# Substitutions in a helical minibinder against L-rhamnose mutarotase

A tyrosine flanked by aliphatic side chains marks the β-sheet site studied here on L-rhamnose mutarotase from Rhodobacterales. A 69-residue minibinder lays two helices across this sheet and its neighboring loops.

Target sequence: MTRHLMATRILPSHVQEYLAMHRAPDPAVGPALLAHGHADYRLHLLGGYAIASFDYLGSDLDADRARLRALPELADWMACTKACQAPLSEAPNAPVWSPLQQIYPLQGER

Starting binder sequence: HALSLEEQIKQVFLMLLSLQEAMRRAAAIEAAGEGDEAIAEWTRQAQRFHQELADLLIEKLDEYDRRNQ

All structures and effects are computed, with each outcome decided by how a prediction model scores the interface and none by experiment.

The binder's first helix faces a largely hydrophobic patch formed by the target's Ala7, Leu46, Tyr49, Ile51 and Leu100. Its second helix runs from the target's Gln101 past Leu5 to Arg42 and His44. Each mutant is compared with the parent sequence, meaning the best design up to that point. Substitutions always refer to the binder.

## 1. Q20Y+Q47I+L61G

Q20Y+Q47I+L61G is predicted to weaken binding greatly. In the parent, Gln20 hydrogen-bonds to the backbone of target Pro99, Gln47 lies against target Tyr104 and Leu106, and Leu61 against target His44. The mutant has no reliable pose. Glycine removes a packing side chain and favors helices poorly, but either glutamine substitution could also contribute.

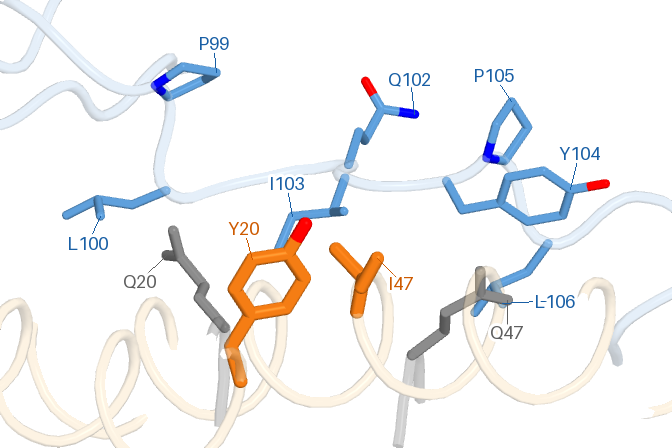
Q20Y and Q47I overlaid on the parent's pose near target Pro99, Leu100, Tyr104 and Leu106, with old side chains gray, new ones orange and target residues blue. Only one of the repeated predictions is pictured each time, with dashes for its possible hydrogen bonds; the description keeps to bonds found in a majority of the models.

## 2. Q47A+D62E+D65N

Computed binding drops sharply with Q47A+D62E+D65N, and the model cannot place the binder with confidence. The parent's Asp62 and Asp65 both form salt bridges with target Arg42, and Asp65 also hydrogen-bonds to target His44. Lengthening one acid and neutralizing the other may disrupt this network, while alanine shortens the side chain at 47.

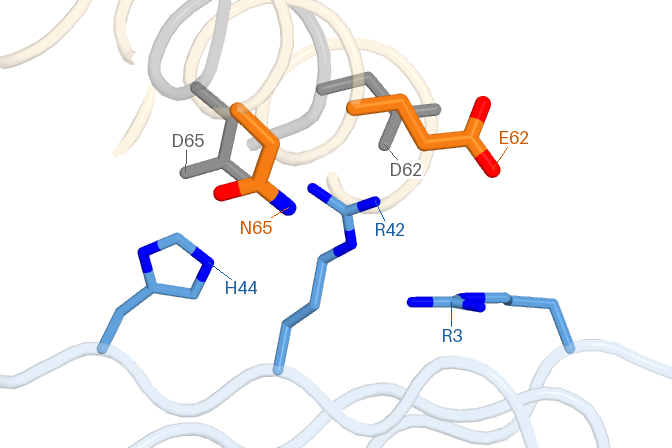
D65N and D62E beside target Arg3, Arg42 and His44.

## 3. F13I+D62R+D65F

The F13I+D62R+D65F mutant is far inferior by the score, and its position is uncertain. Both acids facing target Arg42 are gone, one replaced by a potentially repulsive positive charge. Isoleucine may also reach less of the target's Ala7, Tyr49, Ile51 and Leu100, which the binder's Phe13 covers.

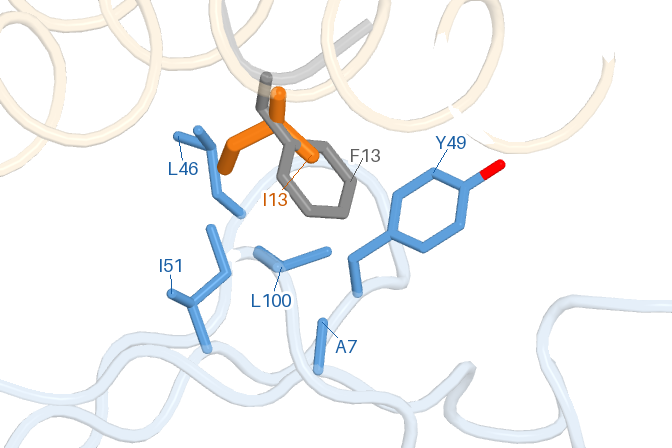
F13I superimposed on the parent's pose among target Ala7, Tyr49, Ile51 and Leu100.

## 4. F13M

F13M leaves predicted binding essentially unchanged and is not carried forward. Like phenylalanine, methionine contacts target Ala7, Tyr49, Ile51 and Leu100, suggesting that a flexible hydrophobic chain can stand in for the ring. Nearby, binder Leu17 trades target Tyr49 for Leu88 and Leu100, and binder Tyr64 gains a contact with target Leu46 while Lys10 loses one.

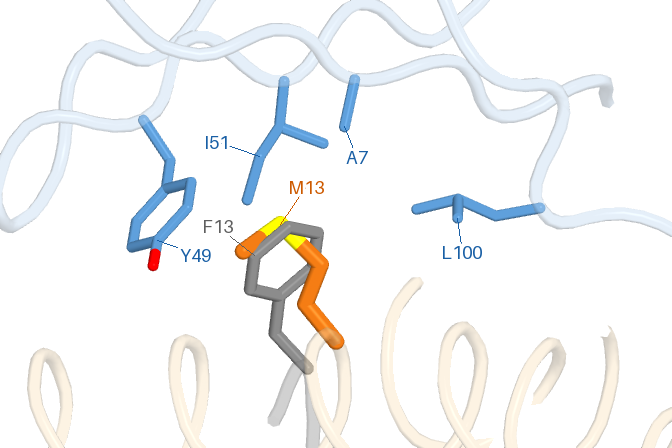
F13M with target Ala7, Tyr49, Ile51 and Leu100.

## 5. I9T+L61V+D65P

With I9T+L61V+D65P, computed binding falls steeply and no dependable complex emerges. The parent's Ile9 only grazes target Leu46, whereas Leu61 and Asp65 both engage target His44. Valine shortens one of those side chains. Proline removes the acid that pairs with target Arg42 and may distort the second helix.

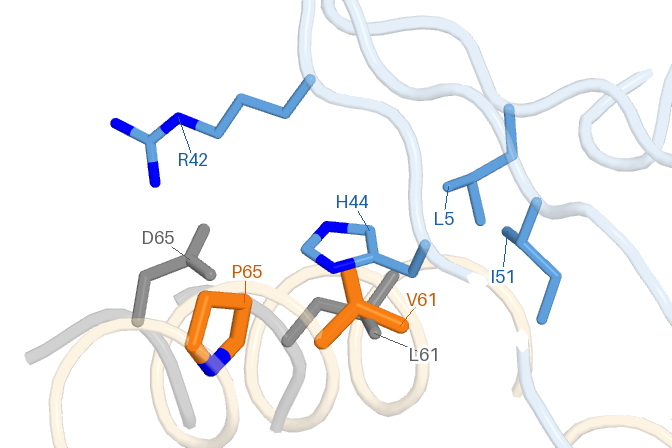
L61V and D65P near target Leu5, Arg42, His44 and Ile51.

## 6. E6K+K10D+I58L

E6K+K10D+I58L scores far below the parent and leaves the binding mode unresolved. In the parent, Lys10 rests on target Leu46, Glu6 brushes it, and Ile58 lies on target Arg3 and Leu5. The effects of the two charge reversals cannot be separated from that of reshaping the side chain at 58.

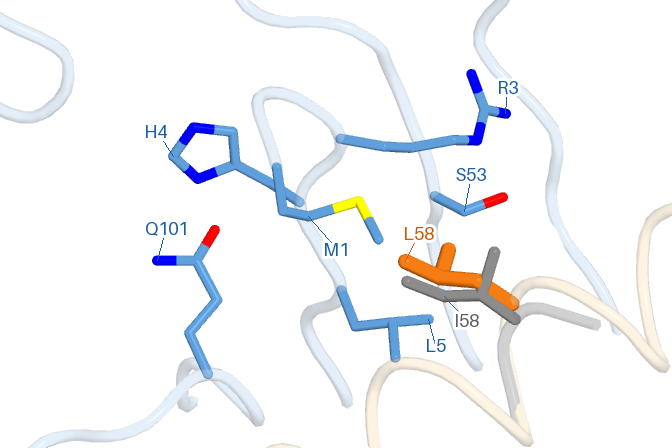
I58L near target Arg3, Leu5 and Gln101.

## 7. I58R

I58R alone is predicted to weaken binding severely, with no trustworthy pose remaining. The binder's Ile58 offers a compact nonpolar surface to target Leu5 and Arg3. Arginine probably fits that space poorly and brings a positive charge close to another.

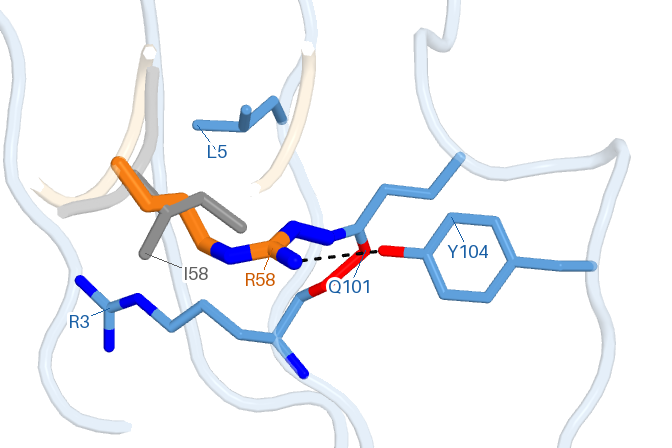
I58R with target Arg3, Leu5, Gln101 and Tyr104.

## 8. L17I

L17I is predicted to strengthen binding and enters the parent sequence. Both leucine and isoleucine lie against target Tyr49, so the contacts do not explain the gain. The β-branched isomer may simply fit the ring better.

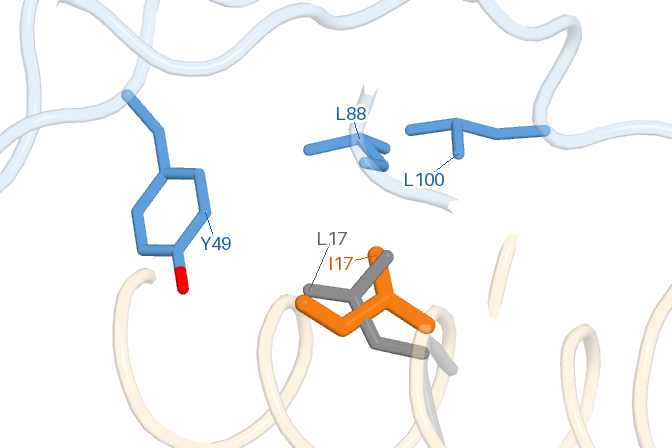
L17I beside target Tyr49, Leu88 and Leu100.

## 9. F13E+R25F+I58V

Computed binding goes down heavily for F13E+R25F+I58V, which the model cannot position reliably. Phe13 in the current parent touches target Ala7, Leu46, Tyr49, Ile51 and Leu100, and burying a carboxylate there would probably be costly. Valine also trims the side chain facing target Arg3 and Leu5. Binder Arg25 has no stable contact to lose.

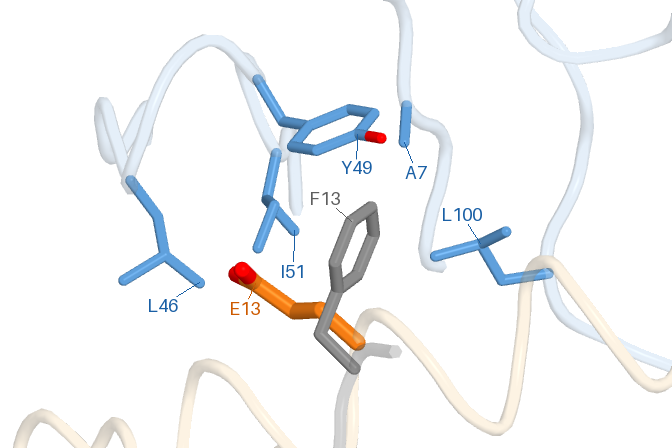
F13E overlaid on the parent's pose among target Ala7, Leu46, Tyr49, Ile51 and Leu100.

## 10. F13M+L14Y+D62S

F13M+L14Y+D62S is markedly inferior by the score and lacks a well-defined pose. Since F13M alone is neutral in the starting design, the other substitutions are likelier causes. Serine gives up the salt bridge to target Arg42, and tyrosine adds bulk where binder Leu14 only skims target Tyr49.

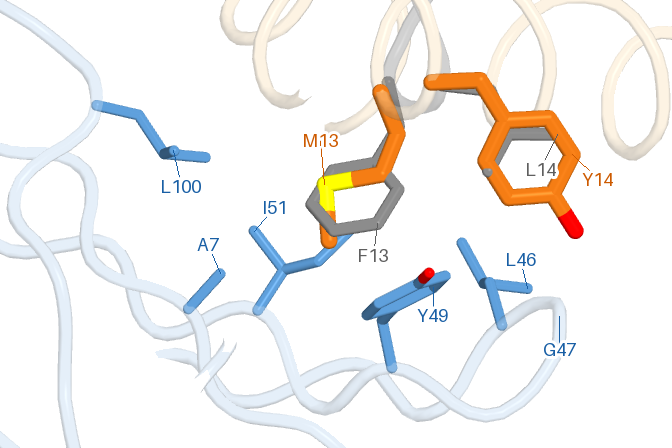
F13M and L14Y near target Leu46, Tyr49, Ile51 and Leu100.

## 11. F13M+S18M+H50Q

Computed binding goes up with F13M+S18M+H50Q, and all three substitutions are kept. Binder His50 lies against target Leu100 and Gln101; glutamine retains the Gln101 contact and adds a hydrogen bond to the backbone of target Gln102. Met13 holds target Tyr49, Ile51 and Leu100 but no longer reaches Ala7 or Leu46. Neither residue at 18 makes a steady contact.

Elsewhere, binder Ile17 gains target Leu88, and Glu6 and Tyr64 take over from Lys10 on target Leu46. The new hydrogen bond may help, but no mutant isolates it.

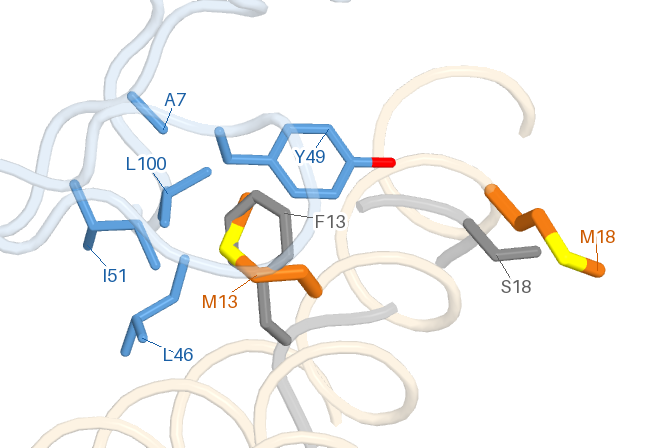
F13M and S18M, shown with target Ala7, Leu46, Tyr49, Ile51 and Leu100.

## 12. A2P+K10R+R44Q

The A2P+K10R+R44Q mutant is superior by the score and becomes the parent sequence. Binder Arg10 settles against target Gly47, which lysine only grazes, perhaps because arginine reaches farther. Binder positions 2 and 44 make no persistent target contact before or after, although indirect effects from them remain possible.

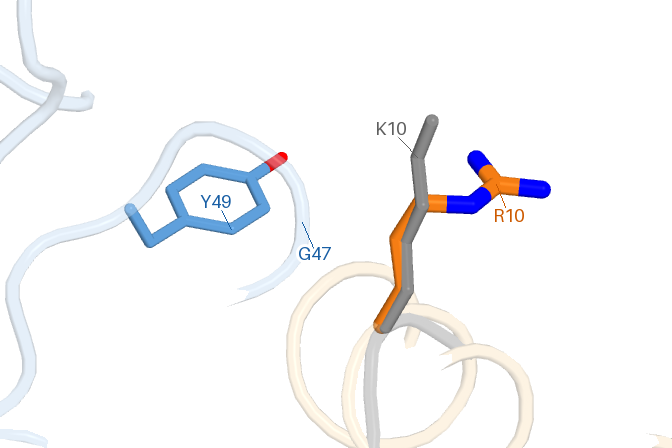
K10R beside target Gly47 and Tyr49.

## 13. Q20I+Q51I+D65A

A large loss of binding is predicted for Q20I+Q51I+D65A, and the complex is poorly determined. Isoleucine cannot reproduce Gln20's hydrogen bond to the target Pro99 backbone, nor can alanine replace Asp65's polar links to target Arg42 and His44. Either loss could matter. Binder Gln51 has only marginal contact with target Gln101 and Gln102.

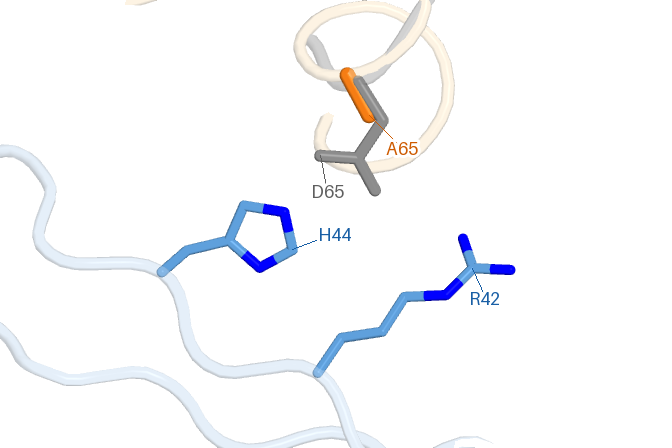
D65A superimposed on the parent's pose next to target Arg42 and His44.

## 14. L14F+D55V+D62W

L14F+D55V+D62W greatly lowers computed binding, leaving no convincing placement. Tryptophan replaces an acid paired with target Arg42, which is the most direct loss. Binder Leu14 is at the fringe of target Tyr49 and Asp55 makes no lasting contact, but their substitutions may also play a part.

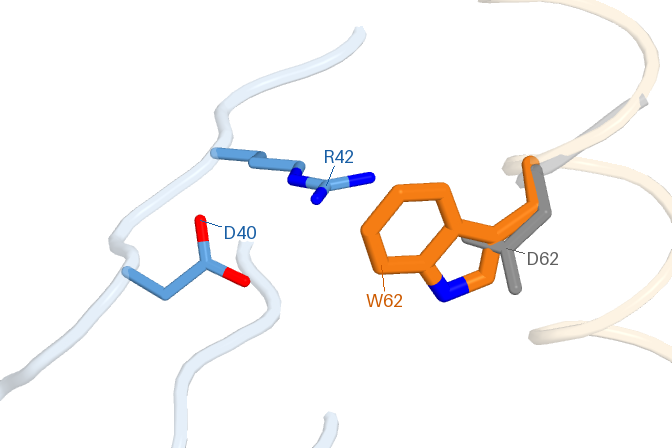
D62W overlaid on the parent's pose near target Asp40 and Arg42.

## 15. L16W+I17L+D55V

By the score, L16W+I17L+D55V is much inferior, and its pose is unreliable. Tryptophan may be too large where binder Leu16 meets target Leu100. I17L reverses an earlier gain at a position now touching target Tyr49 and Leu88. D55V, though away from steady contacts, places a weak helix former in the second helix.

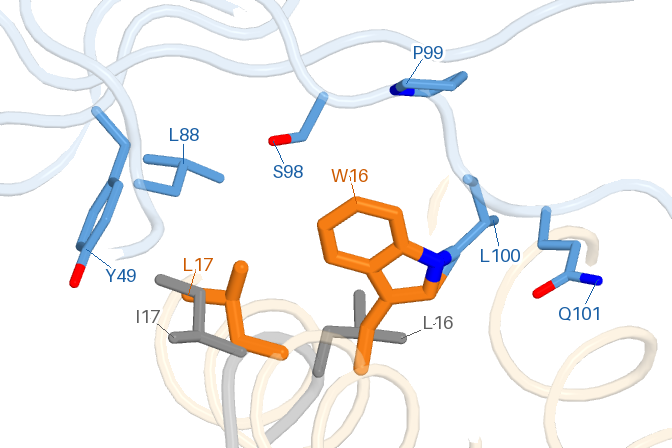
I17L and L16W near target Tyr49, Leu88, Pro99 and Leu100.

## 16. E6Y+I9V+I17R

E6Y+I9V+I17R is predicted to weaken binding substantially, and the model finds no clear arrangement. The parent's Glu6 and Ile9 both lie on target Leu46, with Glu6 also hydrogen-bonded to the target Gly47 backbone. Besides altering this pair, the mutant puts a charge where Ile17 meets target Tyr49 and Leu88, a probable mismatch.

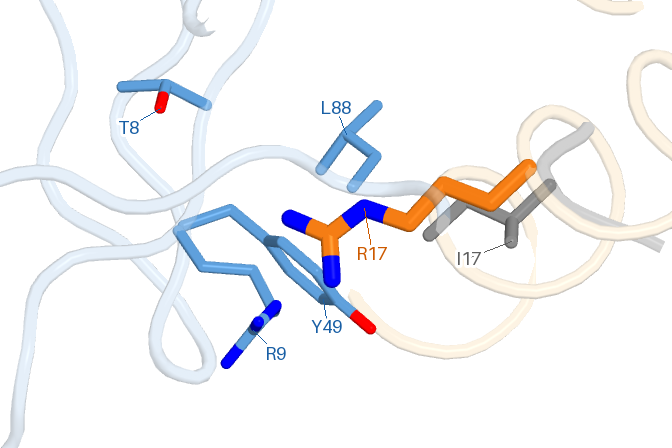
I17R superimposed on the parent's pose near target Arg9, Tyr49 and Leu88.

## 17. L61V

Computed binding plunges with L61V alone, and the binder's placement becomes uncertain. Binder Leu61 spans target His44 and Ile51. Valine is also hydrophobic, but it is shorter and less suited to a helix, so reach and shape probably matter here. This effect could also account for part of the losses in mutants 1 and 5.

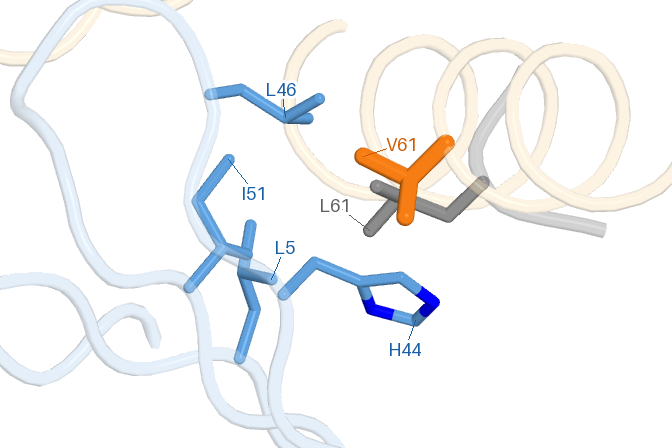
L61V among target Leu5, His44, Leu46 and Ile51.

## 18. Q50M+L57V+D65N

The Q50M+L57V+D65N mutant is far inferior by the score, with no credible pose. Methionine lacks the amide through which binder Gln50 bonds to the target Gln102 backbone, and valine has less reach than Leu57 toward target Leu5. Asparagine can hydrogen-bond but cannot form a salt bridge with target Arg42. Their separate contributions are unknown.

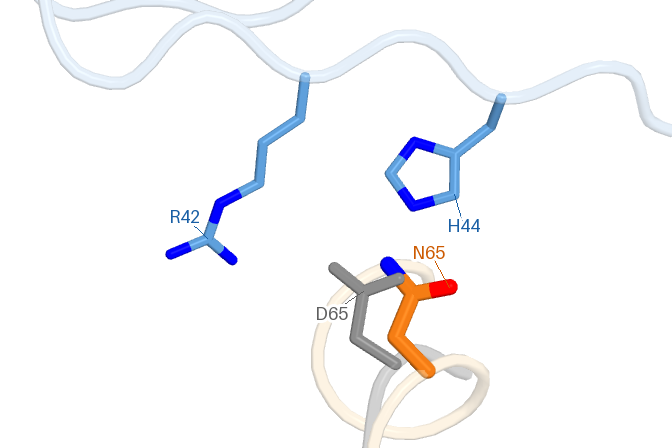
D65N overlaid on the parent's pose beside target Arg42 and His44.

## Final design

The best design is mutant 12, which carries A2P+K10R+F13M+L17I+S18M+R44Q+H50Q relative to the start. It is far superior to the starting design by the score, and its interface is predicted with confidence.

Final binder sequence: HPLSLEEQIRQVMLMLIMLQEAMRRAAAIEAAGEGDEAIAEWTQQAQRFQQELADLLIEKLDEYDRRNQ

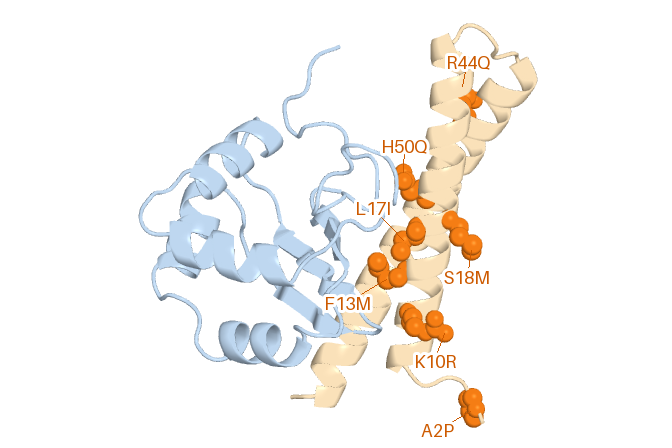
The final complex, with the target pale blue, the binder pale orange and side chains that differ from the start as orange spheres.

## What the predictions favor at this site

On the first helix, the predictions favor hydrophobic side chains over the target's Tyr49, Ile51, Leu88 and Leu100: methionine or phenylalanine at binder position 13, leucine at 16, and isoleucine in preference to leucine at 17. At the edge, the binder's Glu6, Ile9 and Arg10 cover target Leu46 and Gly47.

On the second helix, they favor Leu57 and Ile58 over target Leu5, and Leu61 against target His44 and Ile51, with binder Tyr64 alongside. Single substitutions give the clearest warnings, against arginine at 58 and valine at 61.

Polar groups flank this core. The binder's Asp62 and Asp65 pair with target Arg42, and Asp65 also bonds to His44. Every mutant altering either acid is predicted to bind much more weakly, although each carries other substitutions. At the opposite end, binder Gln20 and Gln50 bond to the backbone at target Pro99 and Gln102, and binder Gln47 also bonds to Gln102.

The predictions therefore favor keeping these acids and amides around a closely fitted nonpolar center. Charges at binder positions 13 and 17, large aromatics at 14 and 16, and glycine or proline in the second helix appear best avoided, though that evidence comes only from combined substitutions.